The nanobody covers a mostly helical patch of an SP15-like salivary protein from Phlebotomus, where methionines and aromatic side chains lie among charged residues and adjoining loops. All structures and binding effects described here are computed predictions, not experimental findings.

Target sequence: MNYFIAILISAVFLARSCQGDHPESKCIRKLKNKEPECIVHCKYNLYKFTDDRFNINDEHMRKLSDILIKYRAVDAGKKTQVDEHLRKCKDKVMKKSKIPDCDRIMSYYMCVIDHKLIDFDKYDKAMKAYDYSIYVSPI

Starting nanobody: QVQLVESGGGLVQPGRSLRLSCAASGYDLSRYAVAWYRQAPGKQRELVASITSSGNTYYADSVKGRFTISRDNGKNTVYLQMNSLKPEDTAVYYCNVVMTDYWGQGTQVTVSS

This is the structural model for those sequences.
Amino acid sequence: MNYFIAILISAVFLARSCQGDHPESKCIRKLKNKEPECIVHCKYNLYKFTDDRFNINDEHMRKLSDILIKYRAVDAGKKTQVDEHLRKCKDKVMKKSKIPDCDRIMSYYMCVIDHKLIDFDKYDKAMKAYDYSIYVSPI
Amino acid sequence: QVQLVESGGGLVQPGRSLRLSCAASGYDLSRYAVAWYRQAPGKQRELVASITSSGNTYYADSVKGRFTISRDNGKNTVYLQMNSLKPEDTAVYYCNVVMTDYWGQGTQVTVSS
């Protein structure tokens, strides 16, 4: 009993001393005065919608689709249509983008949000909610 | 302290042109992607056009060939040149620093005879 309570108290203290940023705050702080064109990729990478080499694989697209549904940016009954849209966007930007860079990921983002299935205001709210659910190192 | 101010909206006849401006204060736009959105009454906000810091552009299908987004970093301003305006272009137009909370207040564009 007392040992379990001591462990819980220690875990709370460790969590408080390891306070981190959310992905958006970290990405803006690190990049806005240096490489602000990379803020979208920085956030998407921390969300696991892309990787650090600017790839968009099936797991990345599934993650984005799942988050859009979880936070009600898209109705769950439209999952197949959203998945097809994400794949079309990935295919389009991978054909167009010769260099793996932050502009590739910006183009992907712009393609994703340019669809009648995705209400931008709902998308924005969903991404903010997801962002607040993630803690990352401030460094 | 960041402000984005849209201007250049108004009432125009179909087929005419308008040029919208998005000017920033307290924020250097030259390194950011900036987007124009629009929202008509009773409709969802939709992306119109965007421009990256390197000058790459994107246009929604509904405006391609008619609208041109550009930037003037010396004036810390992004423009939307809107040609061959249609009644369907009637909306409040907003500029936004992409994936941030920095939005302008909007400028009304009304296209009617």
């Amino acid at each position: 009993m007392n040992y379990f309570i001591a462990i819980l108290i220690s875990a709370v203290f460790l969590a408080r001393s390891c306070q981190g940023d959310h992905p958006e705050s970290k990405c803006i702080r690190k990049l806005k005065n240096k490489e602000p064109e990379c803020i979208v990729h920085c956030k998407y990478n921390l969300y696991k919608f892309t990787d650090d080499r600017f790839n968009i694989n099936d797991e990345h697209m599934r993650k984005l689709s799942d988050i859009l549904i979880k936070y009600r940016a898209v109705d769950a009954g439209k999952k197949t249509q959203v998945d097809e849209h994400l794949r079309k966007c990935k295919d389009k930007v991978m054909k167009k983008s010769k260099i793996p860079d932050c502009d590739r990921i910006m183009s992907y983002y712009m393609c994703v949000i340019d669809h009648k299935l995705i209400d931008f205001d709902k998308y924005d709210k969903a991404m903010k909610a997801y962002d607040y659910s993630i803690y990352v190192s401030p460094i | 302290q960041v402000q984005l101010v849209e201007s250049g909206g108004g009432l125009v006849q179909p087929g005419r042109s308008l040029r919208l401006s998005c000017a920033a204060s307290g924020y250097d736009l030259s390194r950011y992607a900036v987007a124009w959105y629009r929202q008509a009454p009773g409709k969802q906000r939709e992306l119109v056009a965007s421009i990256t810091s390197s000058g790459n552009t994107y246009y929604a299908d509904s405006v391609k060939g008619r609208f041109t987004i550009s930037r003037d970093n010396g004036k810390n301003t992004v423009y939307l040149q809107m040609n061959s305006l249609k009644p369907e272009d009637t909306a409040v137009y907003y500029c936004n620093v992409v994936m941030t909370d920095y939005w302008g207040q909007g400028t009304q564009v009304t296209v009617s005879s």

Numbering is sequential along each chain, without an antibody scheme. Each variant is compared with the parent, the best design up to that point.

S50K+N56M alters two of the binder's CDR2 residues: Ser50, which rests on the target's Met110, and Asn56, which hydrogen-bonds to its Asp103. Relative to the parent, the pair makes a poorer predicted binder, with no reliable placement on the target. A long, charged lysine may fit badly against Met110, and methionine cannot replace the hydrogen bond, but the two effects cannot be separated.

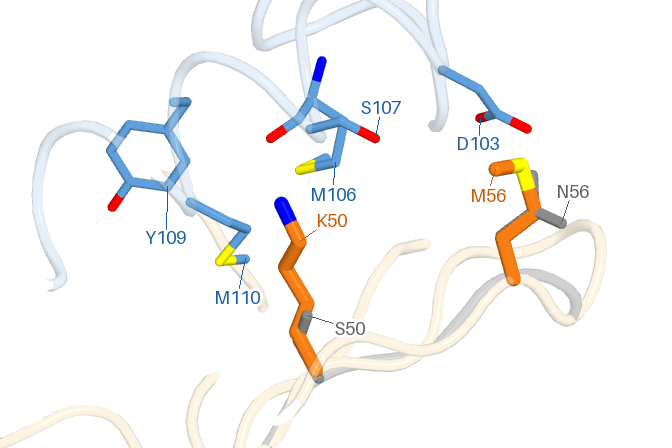
S50K+N56M laid onto the parent's pose near target Asp103 and Met110, with old side chains gray, new ones orange and target residues blue. Here and below, any dashes link polar atoms that lie close in one sampled model; the text follows the consensus of the predictions, so the two can differ.

S50D changes only the binder's serine against target Met110. It tends to worsen modelled binding, and the docking is again uncertain. Burying a carboxylate beside a nonpolar side chain probably costs hydration with nothing in return.

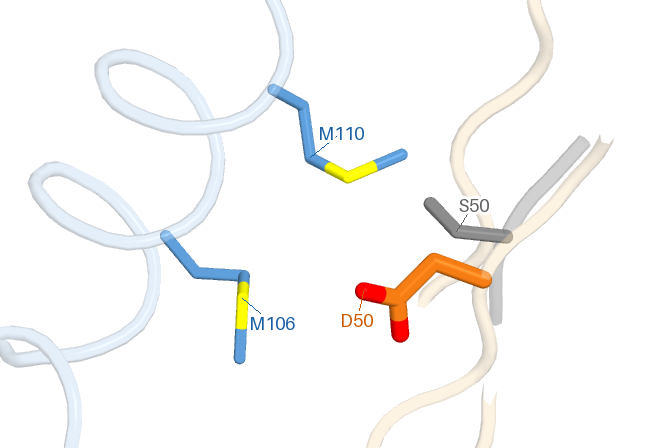
S50D beside target Met106 and Met110.

Y58I replaces a CDR2 tyrosine that lies against the target's Met110 and Asp114 and hydrogen-bonds to the latter. The change weakens the predicted association, leaving no dependable pose. Isoleucine is hydrophobic but lacks both the ring's reach and its hydroxyl, either of which may matter.

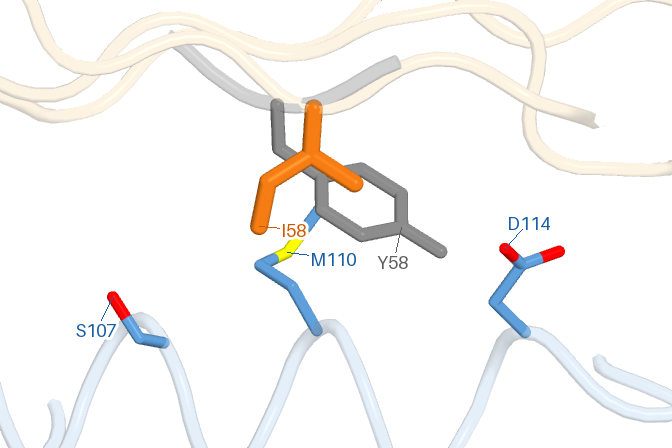
Y58I with target Ser107, Met110 and Asp114.

A35V enlarges a CDR1 alanine that only grazes target Met110. By the model's reading, this is a non-event for binding. Valine does pack against Met110, but the binder's Val98 loses that contact, so one may simply substitute for the other. The binder's Gln44 also gains a hydrogen bond to target Asp119, while its Asp61 comes near the like-charged target Asp114. Ala35 stays.

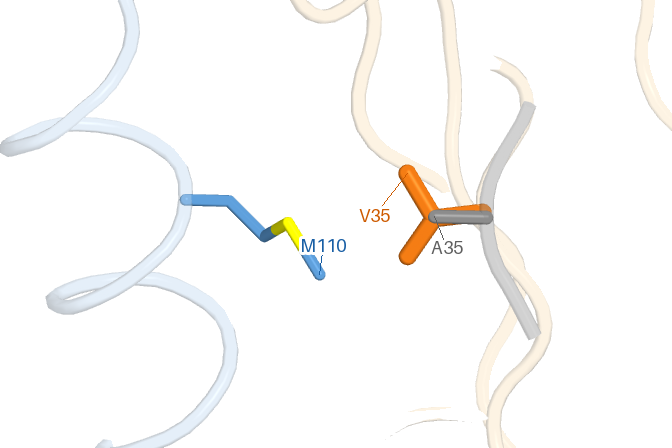
A35V next to target Met110.

R31S shortens a CDR1 arginine that touches target Pro36, hydrogen-bonds to the backbone of Lys34 and makes a backbone-to-backbone bond with Glu37. The variant is predicted to bind about as well as the parent. Serine keeps only the Pro36 contact, which suggests that the lost bonds contribute little. The change is not kept.

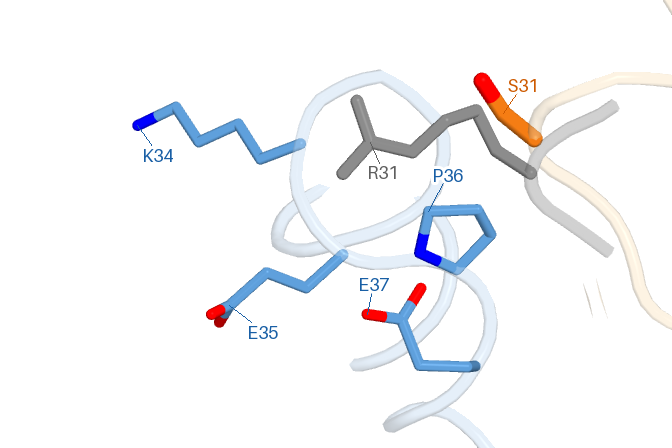
R31S along target Lys34, Pro36 and Glu37.

V98W replaces the CDR3 valine nestled against the target's Met106, Tyr109 and Met110. Computed binding tends to suffer, and the nanobody finds no convincing position. Tryptophan suits nonpolar neighbours chemically, but is probably too large for this space.

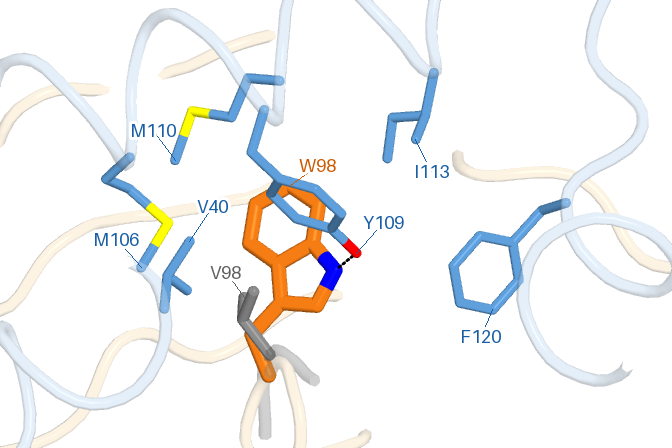
V98W among target Met106, Tyr109 and Met110.

Y58K+D101Q removes the binder's tyrosine at target Met110 and Asp114, along with a CDR3 aspartate that forms a salt bridge with target Lys128 and sits near target Asp124. The predicted association weakens, and the pose is unreliable. Lysine could in principle pair with Asp114, yet losing the ring may hurt as it seems to in Y58I. The lost salt bridge could also contribute.

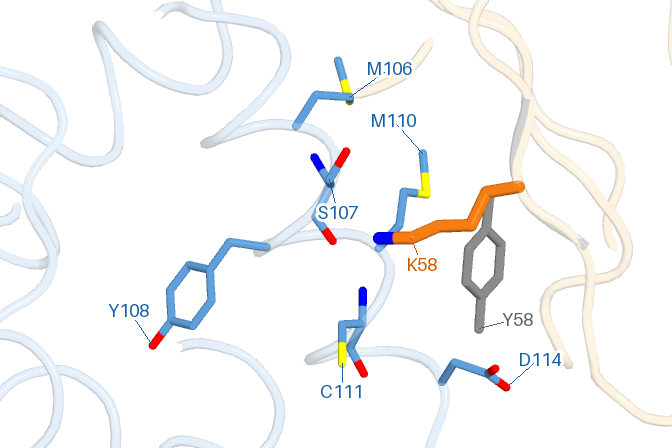
Y58K laid onto the parent's pose, near target Met110, Cys111 and Asp114.

A33Y+N56D changes the CDR1 alanine that packs against target Met106 and the CDR2 asparagine bonded to target Asp103. The model counts this as a loss for binding and cannot place the variant with confidence. Tyrosine may crowd Met106, though this variant alone cannot tell that apart from an effect of the new aspartate.

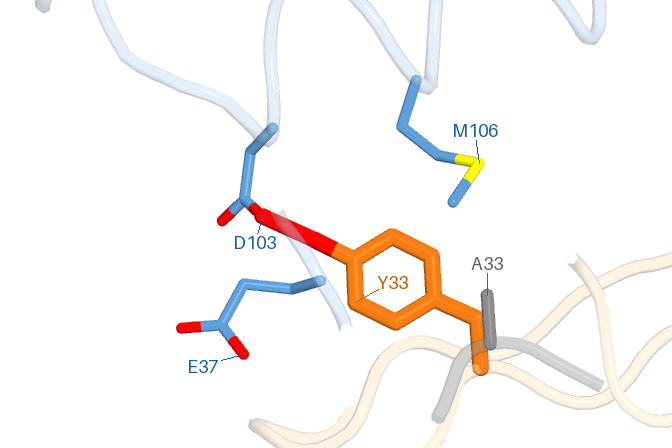
A33Y with target Glu37, Asp103 and Met106.

S54R replaces a CDR2 serine that hydrogen-bonds to target Asp103. It makes the nanobody a better predicted binder and becomes the parent. Arginine lies against Asp103 and forms a salt bridge with the target's Asp101, so a long, positive side chain appears to suit this acidic spot. The binder's Thr52 gains a hydrogen bond to target Asp103 and its Leu47 reaches target Asp114, while its own Asp101 loses the bridge to target Lys128.

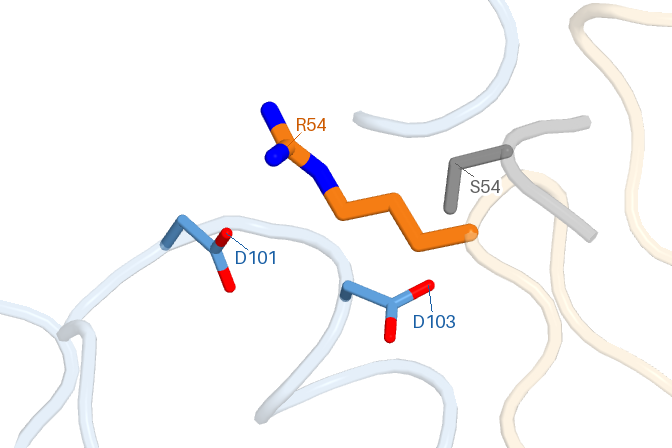
S54R with target Asp101 and Asp103.

S50G removes the binder's serine side chain from against target Met110. This tends to improve modelled binding, and the variant becomes the parent. Glycine hardly meets Met110, and the binder's Leu47 and Val98 lose contact with target Asp114 and Met110, respectively. The contacts do not explain the gain. Relief of crowding, or of a buried polar group, would fit the results with lysine and aspartate.

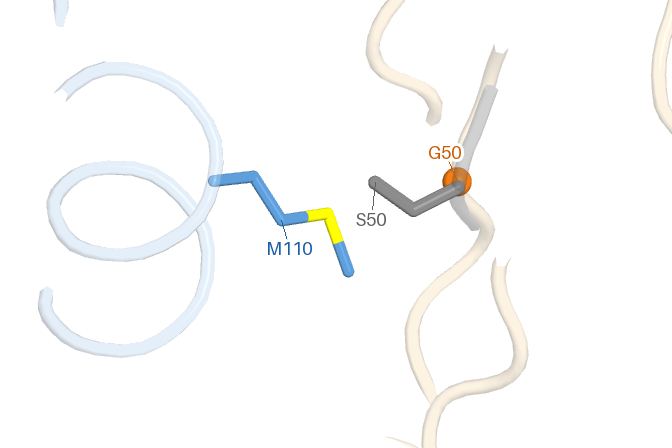
S50G beside target Met110.

R54S+M99L reverts the binder's arginine at target Asp101 and Asp103, and replaces a CDR3 methionine touching target Val40, Lys43 and Tyr109. Relative to the parent, the computed association is weaker. Serine regains its hydrogen bond to Asp103 but makes no salt bridge, and leucine settles against target Ile39 and Val40. Since S54R helps on its own, its reversal is the likelier cause.

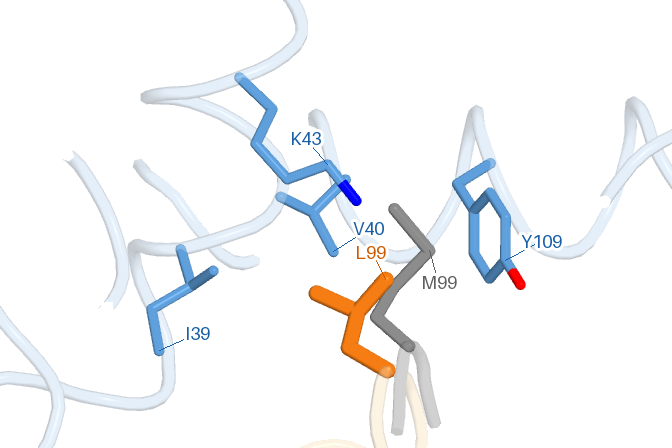
M99L among target Ile39, Val40, Lys43 and Tyr109.

S53R lengthens a CDR2 serine that only brushes the target's Glu37 and Asp103. In the prediction, this is a loss for binding. Arginine packs against Glu37 and forms a salt bridge with it, but the binder's Asn56 loses its hydrogen bond to Asp103. The new ion pair may not repay a disturbance to the loop's fit.

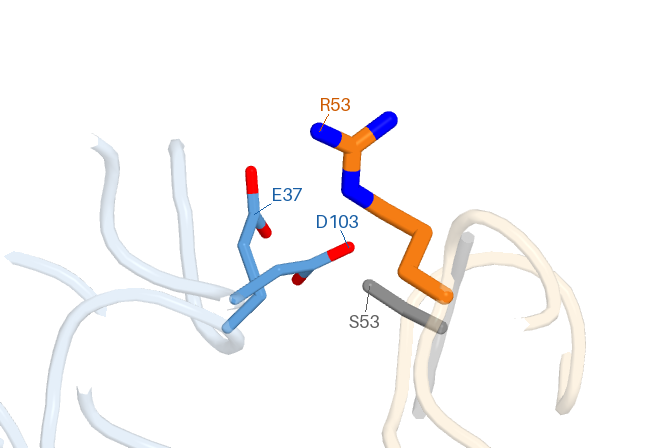
S53R with target Glu37 and Asp103.

G50K+I51V changes adjacent CDR2 residues, each in marginal contact with target Met110. The result is a far poorer predicted binder with no trustworthy pose. Lysine at 50 is the likelier cause, given the apparent preference for a tiny residue there, although I51V is not tested alone.

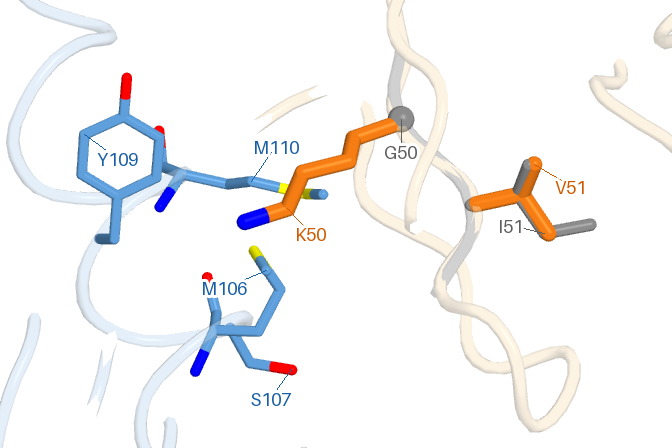
G50K+I51V laid onto the parent's pose, near target Met106, Tyr109 and Met110.

N56D+V98N replaces the binder's asparagine bonded to target Asp103 and its valine, which now packs against target Met106 and Tyr109. Together they tend to improve computed binding, and both pass into the parent. Asp56 gives up the hydrogen bond and just grazes target Ser107. Asn98 hydrogen-bonds to the backbone of target Pro36, and the binder's Arg31 regains its backbone bond with target Glu37. Better anchoring along this stretch is a plausible reason, but neither change is isolated. Aspartate is evidently tolerated at 56 here, which shifts suspicion for the A33Y+N56D result toward the tyrosine.

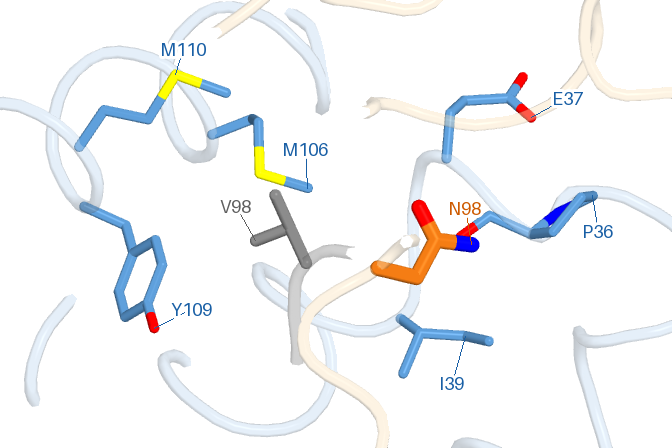
V98N near target Pro36, Glu37, Met106 and Tyr109.

M99L alone replaces the CDR3 methionine, whose packing partner is now target Tyr109. The predicted association is essentially unaltered. Leucine makes only a faint contact with target Val40, so the Tyr109 contact seems dispensable. The parent keeps Met99.

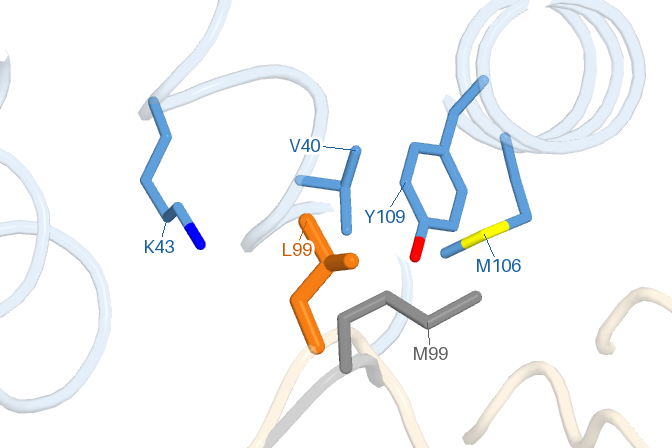
M99L with target Val40, Lys43 and Tyr109.

Y32T+M99L combines the same replacement of the methionine at target Tyr109 with removal of the CDR1 tyrosine resting on target Pro36. As modelled, the pair makes no real difference to binding. Threonine has no lasting contact with the target, while leucine packs against Val40 and Tyr109. The binder's Ser53 gains a backbone hydrogen bond to target Asp103, and its Asp101 no longer sits close to target Asp124. The ring at 32 seems inessential, unless these shifts compensate for it. Neither change is kept.

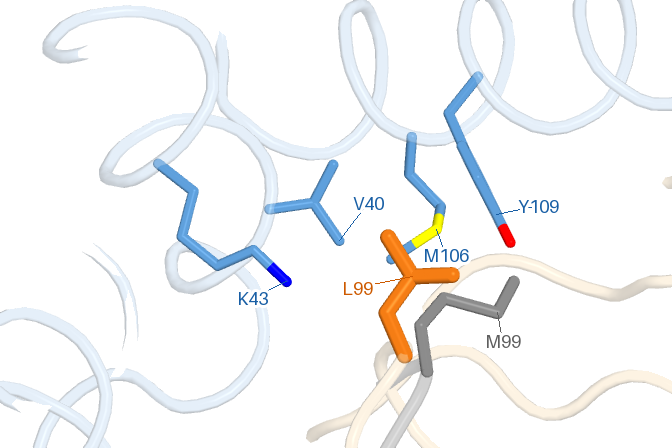
M99L near target Val40, Met106 and Tyr109.

The best design overall carries S50G+S54R+N56D+V98N. It is predicted to bind far better than the starting nanobody, with a confidently modelled interface.

Final nanobody: QVQLVESGGGLVQPGRSLRLSCAASGYDLSRYAVAWYRQAPGKQRELVAGITSRGDTYYADSVKGRFTISRDNGKNTVYLQMNSLKPEDTAVYYCNVNMTDYWGQGTQVTVSS

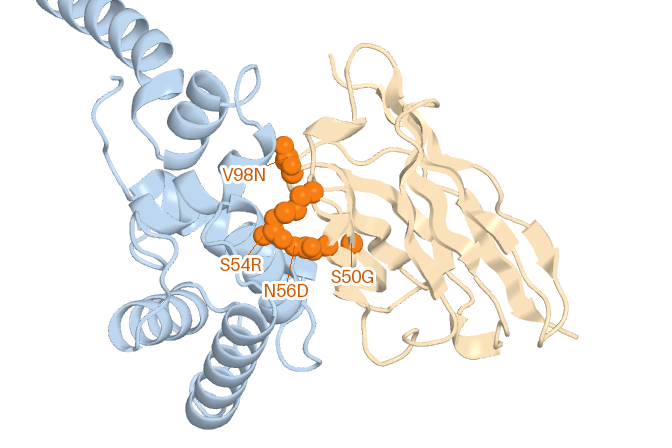
The final complex, with the target pale blue, the binder pale orange and side chains that differ from the start as orange spheres.

The predictions favor a binder that covers the target's nonpolar centre without crowding it. That means glycine at binder position 50 beside target Met110, and tyrosine at 58 to lie on Met110 and hydrogen-bond to Asp114. The binder's Ala33 and Thr52 meet target Met106, while its framework Tyr37, Leu47 and Trp103 cover target Met110, Ile113 and Phe120, though these contacts are not tested individually.

Around that centre, the models favor arginine at binder position 54, which in the final design forms salt bridges with both target Asp101 and Asp103. They also favor Asp56 and Asn98 as a pair, with Asn98 bonding to the backbone of target Pro36. The binder's Arg45 and Asp101 add salt bridges to target Asp121 and Lys128. Binder positions 31, 32, 35 and 99 appear to tolerate the changes tried.

The predictions argue against charged or long side chains at binder position 50, tryptophan at 98, probably tyrosine at 33, and loss of the tyrosine at 58. They also disfavor arginine at 53, despite the salt bridge it makes.